# Shaping a helical minibinder against OprF

The target is a sequence from the outer membrane porin OprF of Bacteroidota: MVLENIFFELDSYELRSESKIELDGLADFLRDNPTVSILIGGHTDNLGQAAYNQSLSENRAKSVYSYLVKGGVDASRLKYKGFGMNQPIADNETEEGRAKNRRTEITIL

The starting design is an 89-residue minibinder: DDEIEANLLKLAEENFDEQTQRAMRKMMREMRELAERGELRLRSAARTIRRLAKKYGVPRKNLRQVEDFMDTYALYLLAEAELAKRAAQ

Co-folded model of the target and the binder:
């Protein structure tokens, strides 16, 4: 784990399984903190094939990136990457854990 | 932007059975129509997705994956709507 991930304070639990509610909060954070740059990380649970999950997570991260750029955030402040199912934060054997793994993570760069 | 939608359509075709794909295409069409009318909102997207999944009969075995897929598609549509909004200014 990268130490910067530990310092993610964009109310990190609000960016997990409910990331669509939290996207406006991310946009506001970036507007309020114009020198901040971020990595947008897409993640899935383990349902489906690894290649499917890799592609879905990349497109999720890219969609968040696109939303922010089109909303006026300078693209030079933003990077995105799909991590597929390879970085679980909870137990994929339960639906509760899988819901937590279906998330977008933000890392301050 | 067309790349994201093309990728998602290909993912749906390659990873879901025919019954589920038919439901997903109907969901995607209606979500796009809502977005074009300014009626797809970030705060209510989850509720809209659940409503459409029920409306179009997404099989229970695929429901979670379809909802997760549609979350990504909704983000794409909202990004497209943001571009259209700025182009009109």
């Amino acid at each position: 784990m990268v130490l910067e991930n530990i310092f993610f304070e964009l109310d990190s639990y609000e960016l997990r399984s409910e990331s669509k509610i939290e996207l406006d909060g991310l946009a506001d954070f970036l507007r309020d903190n114009p020198t901040v740059s971020i990595l947008i990380g897409g993640h899935t649970d383990n349902l489906g094939q690894a290649a499917y999950n890799q592609s879905l997570s990349e497109n999720r991260a890219k969609s968040v990136y696109s939303y922010l750029v089109k909303g006026g955030v300078d693209a030079s402040r933003l990077k995105y990457k799909g991590f597929g199912m390879n970085q679980p934060i909870a137990d994929n054997e339960t639906e509760e854990g899988r819901a937590k793994n279906r998330r977008t993570e933000i890392t301050i760069l | 932007d067309d790349e994201i939608e093309a990728n998602l359509l290909k993912l749906a075709e390659e990873n879901f059975d025919e019954q589920t794909q038919r439901a997903m295409r109907k969901m995607m069409r209606e979500m796009r129509e809502l977005a074009e009318r300014g009626e797809l909102r970030l705060r209510s997207a989850a509720r809209t997705i659940r409503r459409l999944a029920k409306k179009y009969g997404v099989p229970r075995k695929n429901l979670r994956q379809v909802e997760d897929f549609m979350d990504t598609y909704a983000l794409y549509l909202l990004a497209e709507a943001e571009l259209a909004k700025r182009a009109a200014q």

The binder rests mainly on its first and fourth helices. Helix 1 lies along the target's Tyr52, Ser55, Leu56, Asn59 and Lys62. Helix 4 runs from the target's Leu47, Glu95 and Arg102, past Arg60, to Tyr67, Lys70 and Gly71. All structures here are predicted, and every binding outcome is computed from them rather than measured.

Each trial swaps binder residues in the parent sequence, the best design so far, and is judged against it.

## The outer end of helix 4

Trial 1 changes Ser44 to Gly, at a loop position with no steady target contact, and Leu83 to Glu, where leucine rests against the target's Lys70. Predicted affinity rises, and both swaps enter the parent sequence. Glu83 keeps the packing and adds a salt bridge to Lys70. That charge pairing is the likely benefit, though Gly44 may contribute without touching the target.

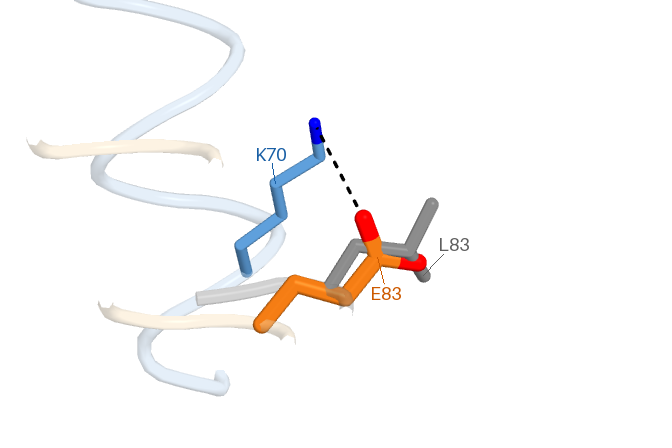
Leu83 to Glu beside the target's Lys70, with the old side chain gray, the new one orange and target residues blue. These views use one predicted model apiece and draw its polar contacts as dashes; a bond that most other predictions lack is treated as absent in the text.

Trial 2 pairs Leu75 to Phe with Ala79 to Pro. Leu75 grazes the target's Leu23, Arg60, Ser63 and Val64, while Ala79 sits against its Ser66 and Tyr67. The variant is predicted to bind far worse, with no reliable placement on the target. Proline may disrupt the helix, or phenylalanine may crowd the interface.

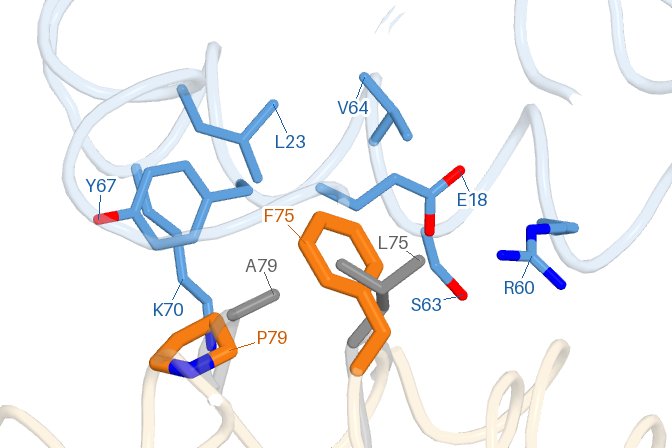
Leu75 to Phe and Ala79 to Pro, with target residues including Leu23, Ser63, Val64 and Tyr67.

## Around the target's Tyr52 and Arg60

Trial 3 combines Leu11 to Phe, Arg43 to His, Ala46 to Leu and Asp68 to Ser. Leu11 nestles against the target's Tyr52, Ser55 and Leu56, and Asp68 forms a salt bridge with its Arg60. Arg43 only brushes the target's Leu15, and Ala46 has no steady contact. Computed binding goes down sharply, and the docking becomes uncertain. Enlarging residue 11 and removing the charge at 68 are both plausible causes.

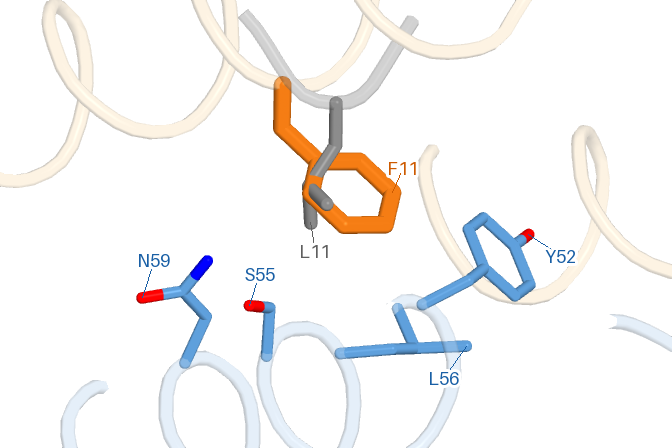
Leu11 to Phe near the target's Tyr52, Ser55, Leu56 and Asn59.

Trial 4 swaps Phe16 to Leu and Arg64 to His. Phe16 leans on the target's Tyr52, and Arg64 makes a salt bridge with its Glu95. This design is predicted to bind more weakly, and it shifts on the target. Leu16 loses contact, while His64 hydrogen-bonds to Glu95 and touches the target's Arg102. Either swap could be responsible.

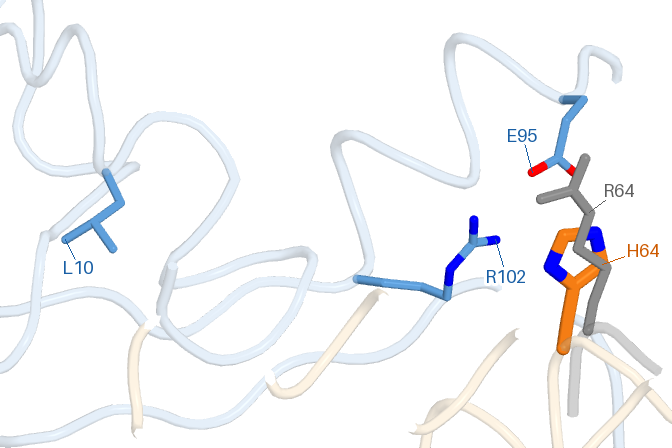
Arg64 to His with the target's Leu10, Glu95 and Arg102.

Trial 5 changes only Phe16 to Met, replacing the ring that meets the target's Tyr52. The swap is predicted to be strongly deleterious, leaving no convincing complex. Since leucine also failed to keep this contact, the position seems to need an aromatic ring rather than just a hydrophobic side chain.

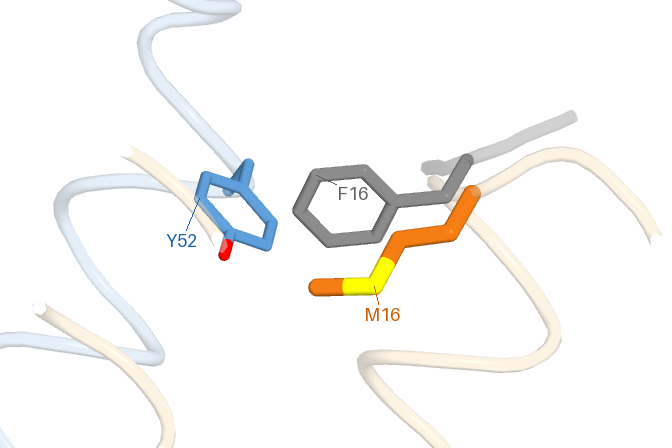
Phe16 to Met beside the target's Tyr52.

Trial 6 takes Leu8 to Ser in helix 1, where leucine lightly touches the target's Leu56 and Asn59. Predicted affinity falls steeply, and the binder finds no dependable position. Such light contacts hardly explain the loss, so Leu8 may also support the binder's own fold.

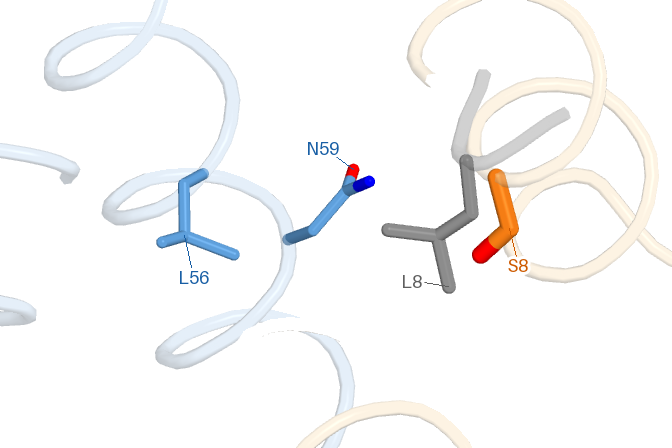
Leu8 to Ser near the target's Leu56 and Asn59.

Trial 7 swaps Thr72 to Met. This helix 4 threonine fits against the target's Leu56, Asn59 and Arg60, hydrogen-bonding to the last. The design is predicted to bind much more weakly, without a trustworthy pose. Methionine lacks the hydroxyl and is probably too long for the space.

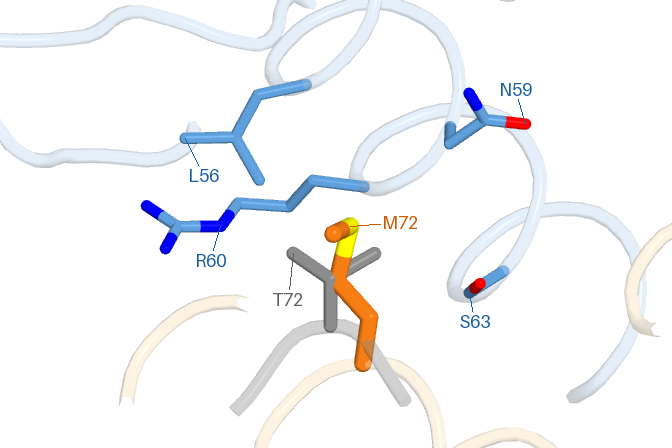
Thr72 to Met among the target's Leu56, Asn59, Arg60 and Ser63.

## Along helix 4 and its neighbors

Trial 8 combines Arg50 to Tyr, at a helix 3 position without steady target contact, and Ala79 to Glu, facing the target's Ser66 and Tyr67. Computed binding drops a long way, and no clear docking emerges. Both replacements for Ala79 accompany large losses, suggesting a snug site, but neither was tested alone.

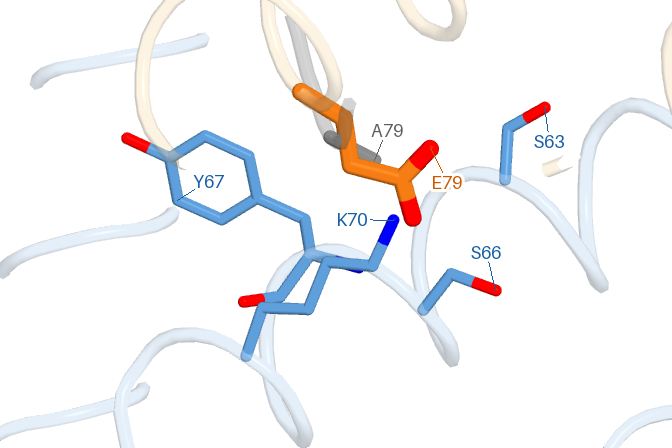
Ala79 to Glu near the target's Ser63, Ser66, Tyr67 and Lys70.

Trial 9 brings Arg50 to Pro, Gln65 to Tyr, Glu67 to Gln and Glu82 to Met. Arg50 has no lasting contact. Gln65 skims the target's Leu47, Gly48 and Tyr52, Glu67 skims its Leu10, and Glu82 lies against its Lys70 and Gly71. The set is predicted to bind worse. Tyr65 settles on Leu47 and Gly48, and Met82 adds the target's Tyr67, but the salt bridges from binder Asp1 and Asp68 disappear. Those losses, or a proline within helix 3, may outweigh the extra packing.

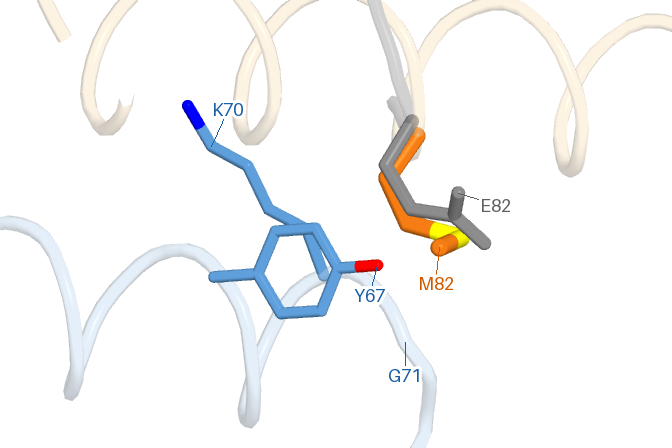
Glu82 to Met with the target's Tyr67, Lys70 and Gly71.

Trial 10 changes Phe69 to Met, where the ring just reaches the target's Tyr52 and Leu56. Predicted affinity falls. Met69 packs against Tyr52, yet binder Asp68 and Thr72 each lose a hydrogen bond to the target's Arg60. The ring may help hold these neighbors in place.

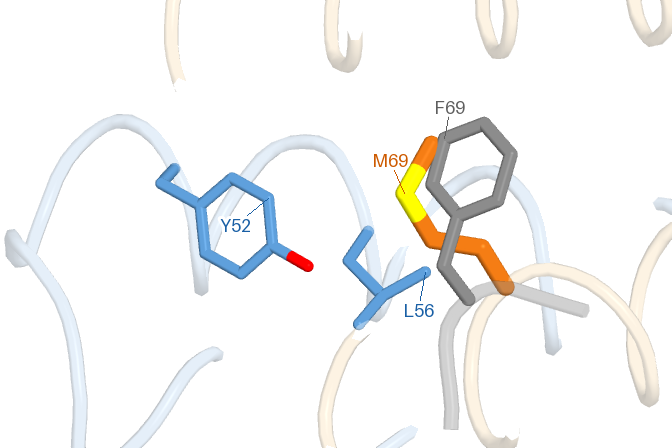
Phe69 to Met near the target's Tyr52 and Leu56.

## Facing the target's Leu47 and Arg102

Trial 11 swaps Arg64 to Gln and Asp71 to Gln. Arg64 pairs with the target's Glu95 but sits near its positive Arg102. Asp71 touches the target's Phe8 and forms a salt bridge with its Arg60. The design is predicted to bind more tightly and becomes the parent sequence. Gln64 now rests on Arg102, and Gln71 on the target's Phe7. Relief of charge repulsion may help, although the two swaps cannot be credited separately.

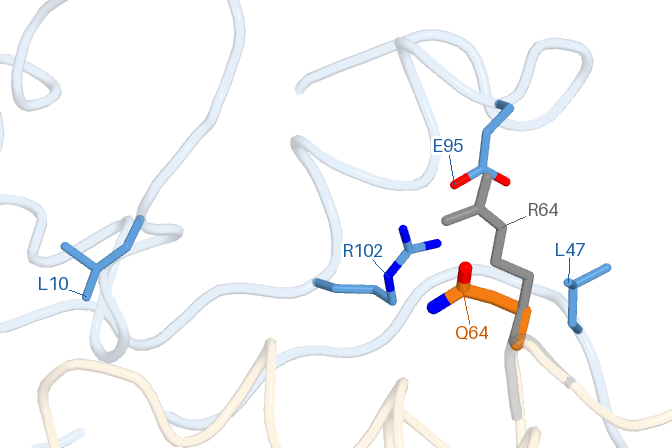
Arg64 to Gln with the target's Leu10, Leu47, Glu95 and Arg102.

Trial 12 makes the swaps Arg50 to His, Gln64 to Glu, Gln65 to Tyr and Glu82 to Leu. In this parent sequence, Arg50 forms a salt bridge with the target's Glu9. Gln64 contacts the target's Arg102, Gln65 its Leu47, and Glu82 its Tyr67 and Lys70. Computed binding goes down. Glu64 gains salt bridges to the target's Arg98 and Arg102 but approaches its negative Asp45 and Glu95. Tyr65 adds no contact, Leu82 adds the target's Gly71, and His50 loses the bridge. A region of mixed charge may suit neither sign at position 64, though the other swaps could explain the result.

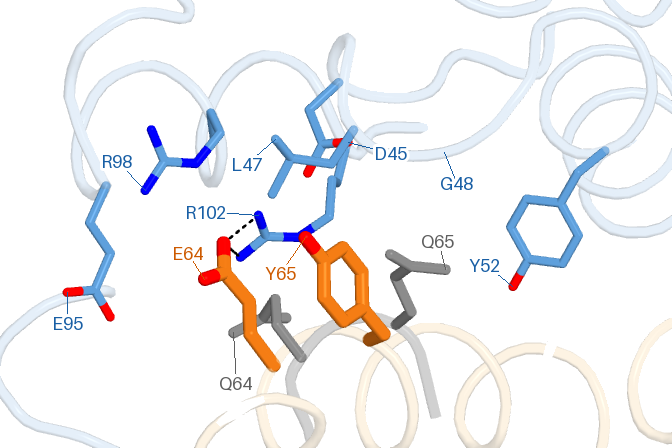
Gln64 to Glu and Gln65 to Tyr, with target residues including Asp45, Leu47, Glu95, Arg98 and Arg102.

Trial 13 changes Gln65 to Met alone, at the contact with the target's Leu47. This swap is predicted to be beneficial and is carried forward. Met65 spans the target's Leu47, Gly48 and Tyr52. Its flexible, nonpolar chain probably follows this surface better than glutamine or the rigid tyrosine, which did not reach Tyr52 in either trial.

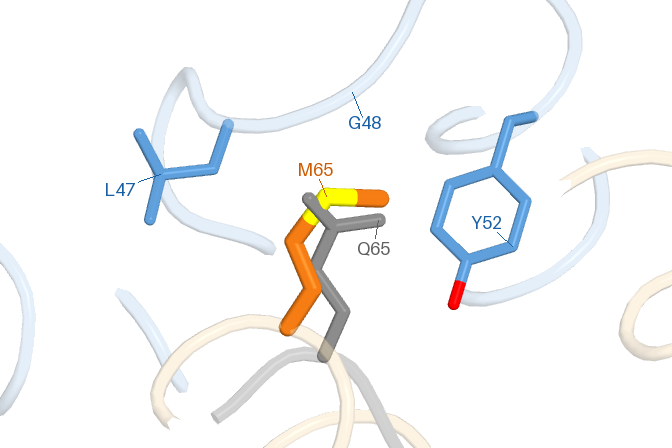
Gln65 to Met against the target's Leu47, Gly48 and Tyr52.

## Along the target's helix, from Tyr52 to Ser63

Trial 14 swaps Leu11 to Tyr, where leucine meets the target's Tyr52, Ser55 and Leu56. The variant is predicted to bind far worse and has no credible bound arrangement. Together with the earlier phenylalanine variant, this suggests that an aromatic ring is too bulky here.

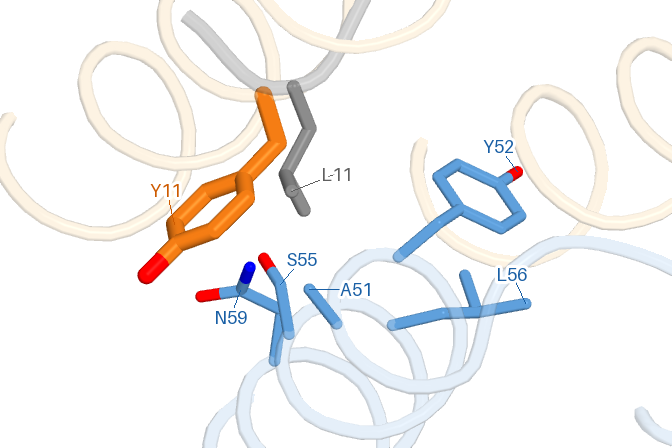
Leu11 to Tyr among the target's Ala51, Tyr52, Ser55, Leu56 and Asn59.

Trial 15 takes Tyr76 to Pro, at a helix 4 position in faint contact with the target's Ser63. The swap is predicted to be about neutral and is not kept. Pro76 still grazes Ser63, while binder Thr72, Leu75 and Ala79 each lose a contact. The tolerance is surprising for proline in a helix, and the contacts do not explain it.

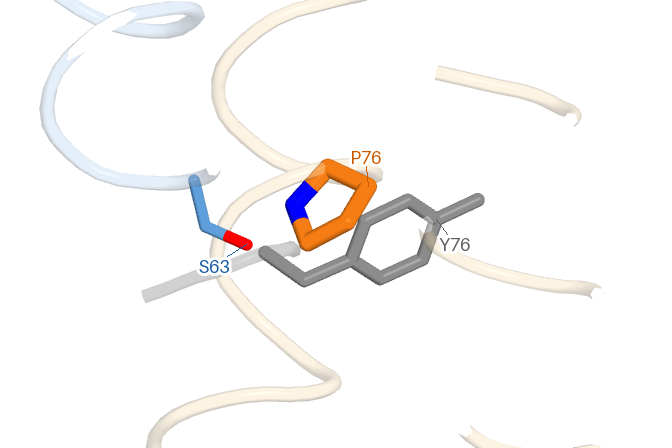
Tyr76 to Pro beside the target's Ser63.

Trial 16 combines Ala6 to Glu, Thr20 to Ser, Asn62 to Thr and Tyr76 to Phe. Only Tyr76 touches the target, lightly at Ser63. Predicted affinity rises, and all four swaps are kept. Phe76 makes the same faint contact and the others make no steady one, so the interface offers no clear reason for the gain.

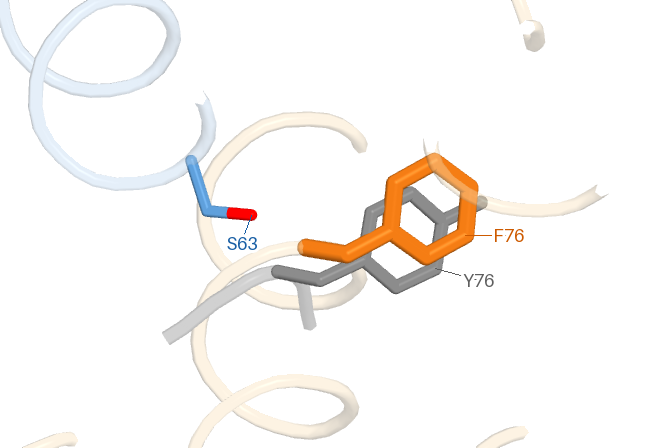
Tyr76 to Phe beside the target's Ser63.

## What this surface favors

The best design carries the swaps from trials 1, 11, 13 and 16, and is predicted to bind far better than the start: DDEIEENLLKLAEENFDEQSQRAMRKMMREMRELAERGELRLRGAARTIRRLAKKYGVPRKTLQMVEDFMQTYALFLLAEAEEAKRAAQ

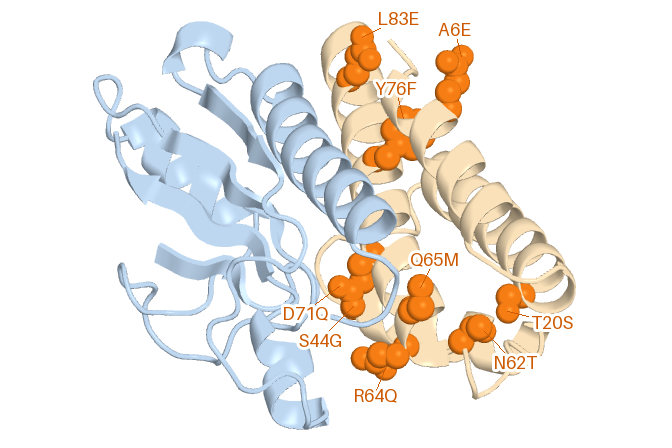
The final complex, with the target pale blue, the binder pale orange and side chains that differ from the start as orange spheres.

The predictions favor a hydrophobic cluster around the target's Tyr52 and Leu56, with leucine at binder positions 8 and 11, phenylalanine at 16 and 69, and methionine at 65. Along helix 4, they favor keeping Asp68 and the small, hydrogen-bonding Thr72 against the target's Arg60. With less certainty, since these positions changed only alongside others, they favor neutral glutamine at 64 and 71, alanine at 79, and glutamate at 83 facing the target's Lys70.

They argue against aromatic bulk at binder position 11, a long side chain at 72, a small polar residue at 8, and loss of the rings at 16 and 69. New contacts bring no predicted gain in the variants that also lose interactions with the target's Arg60.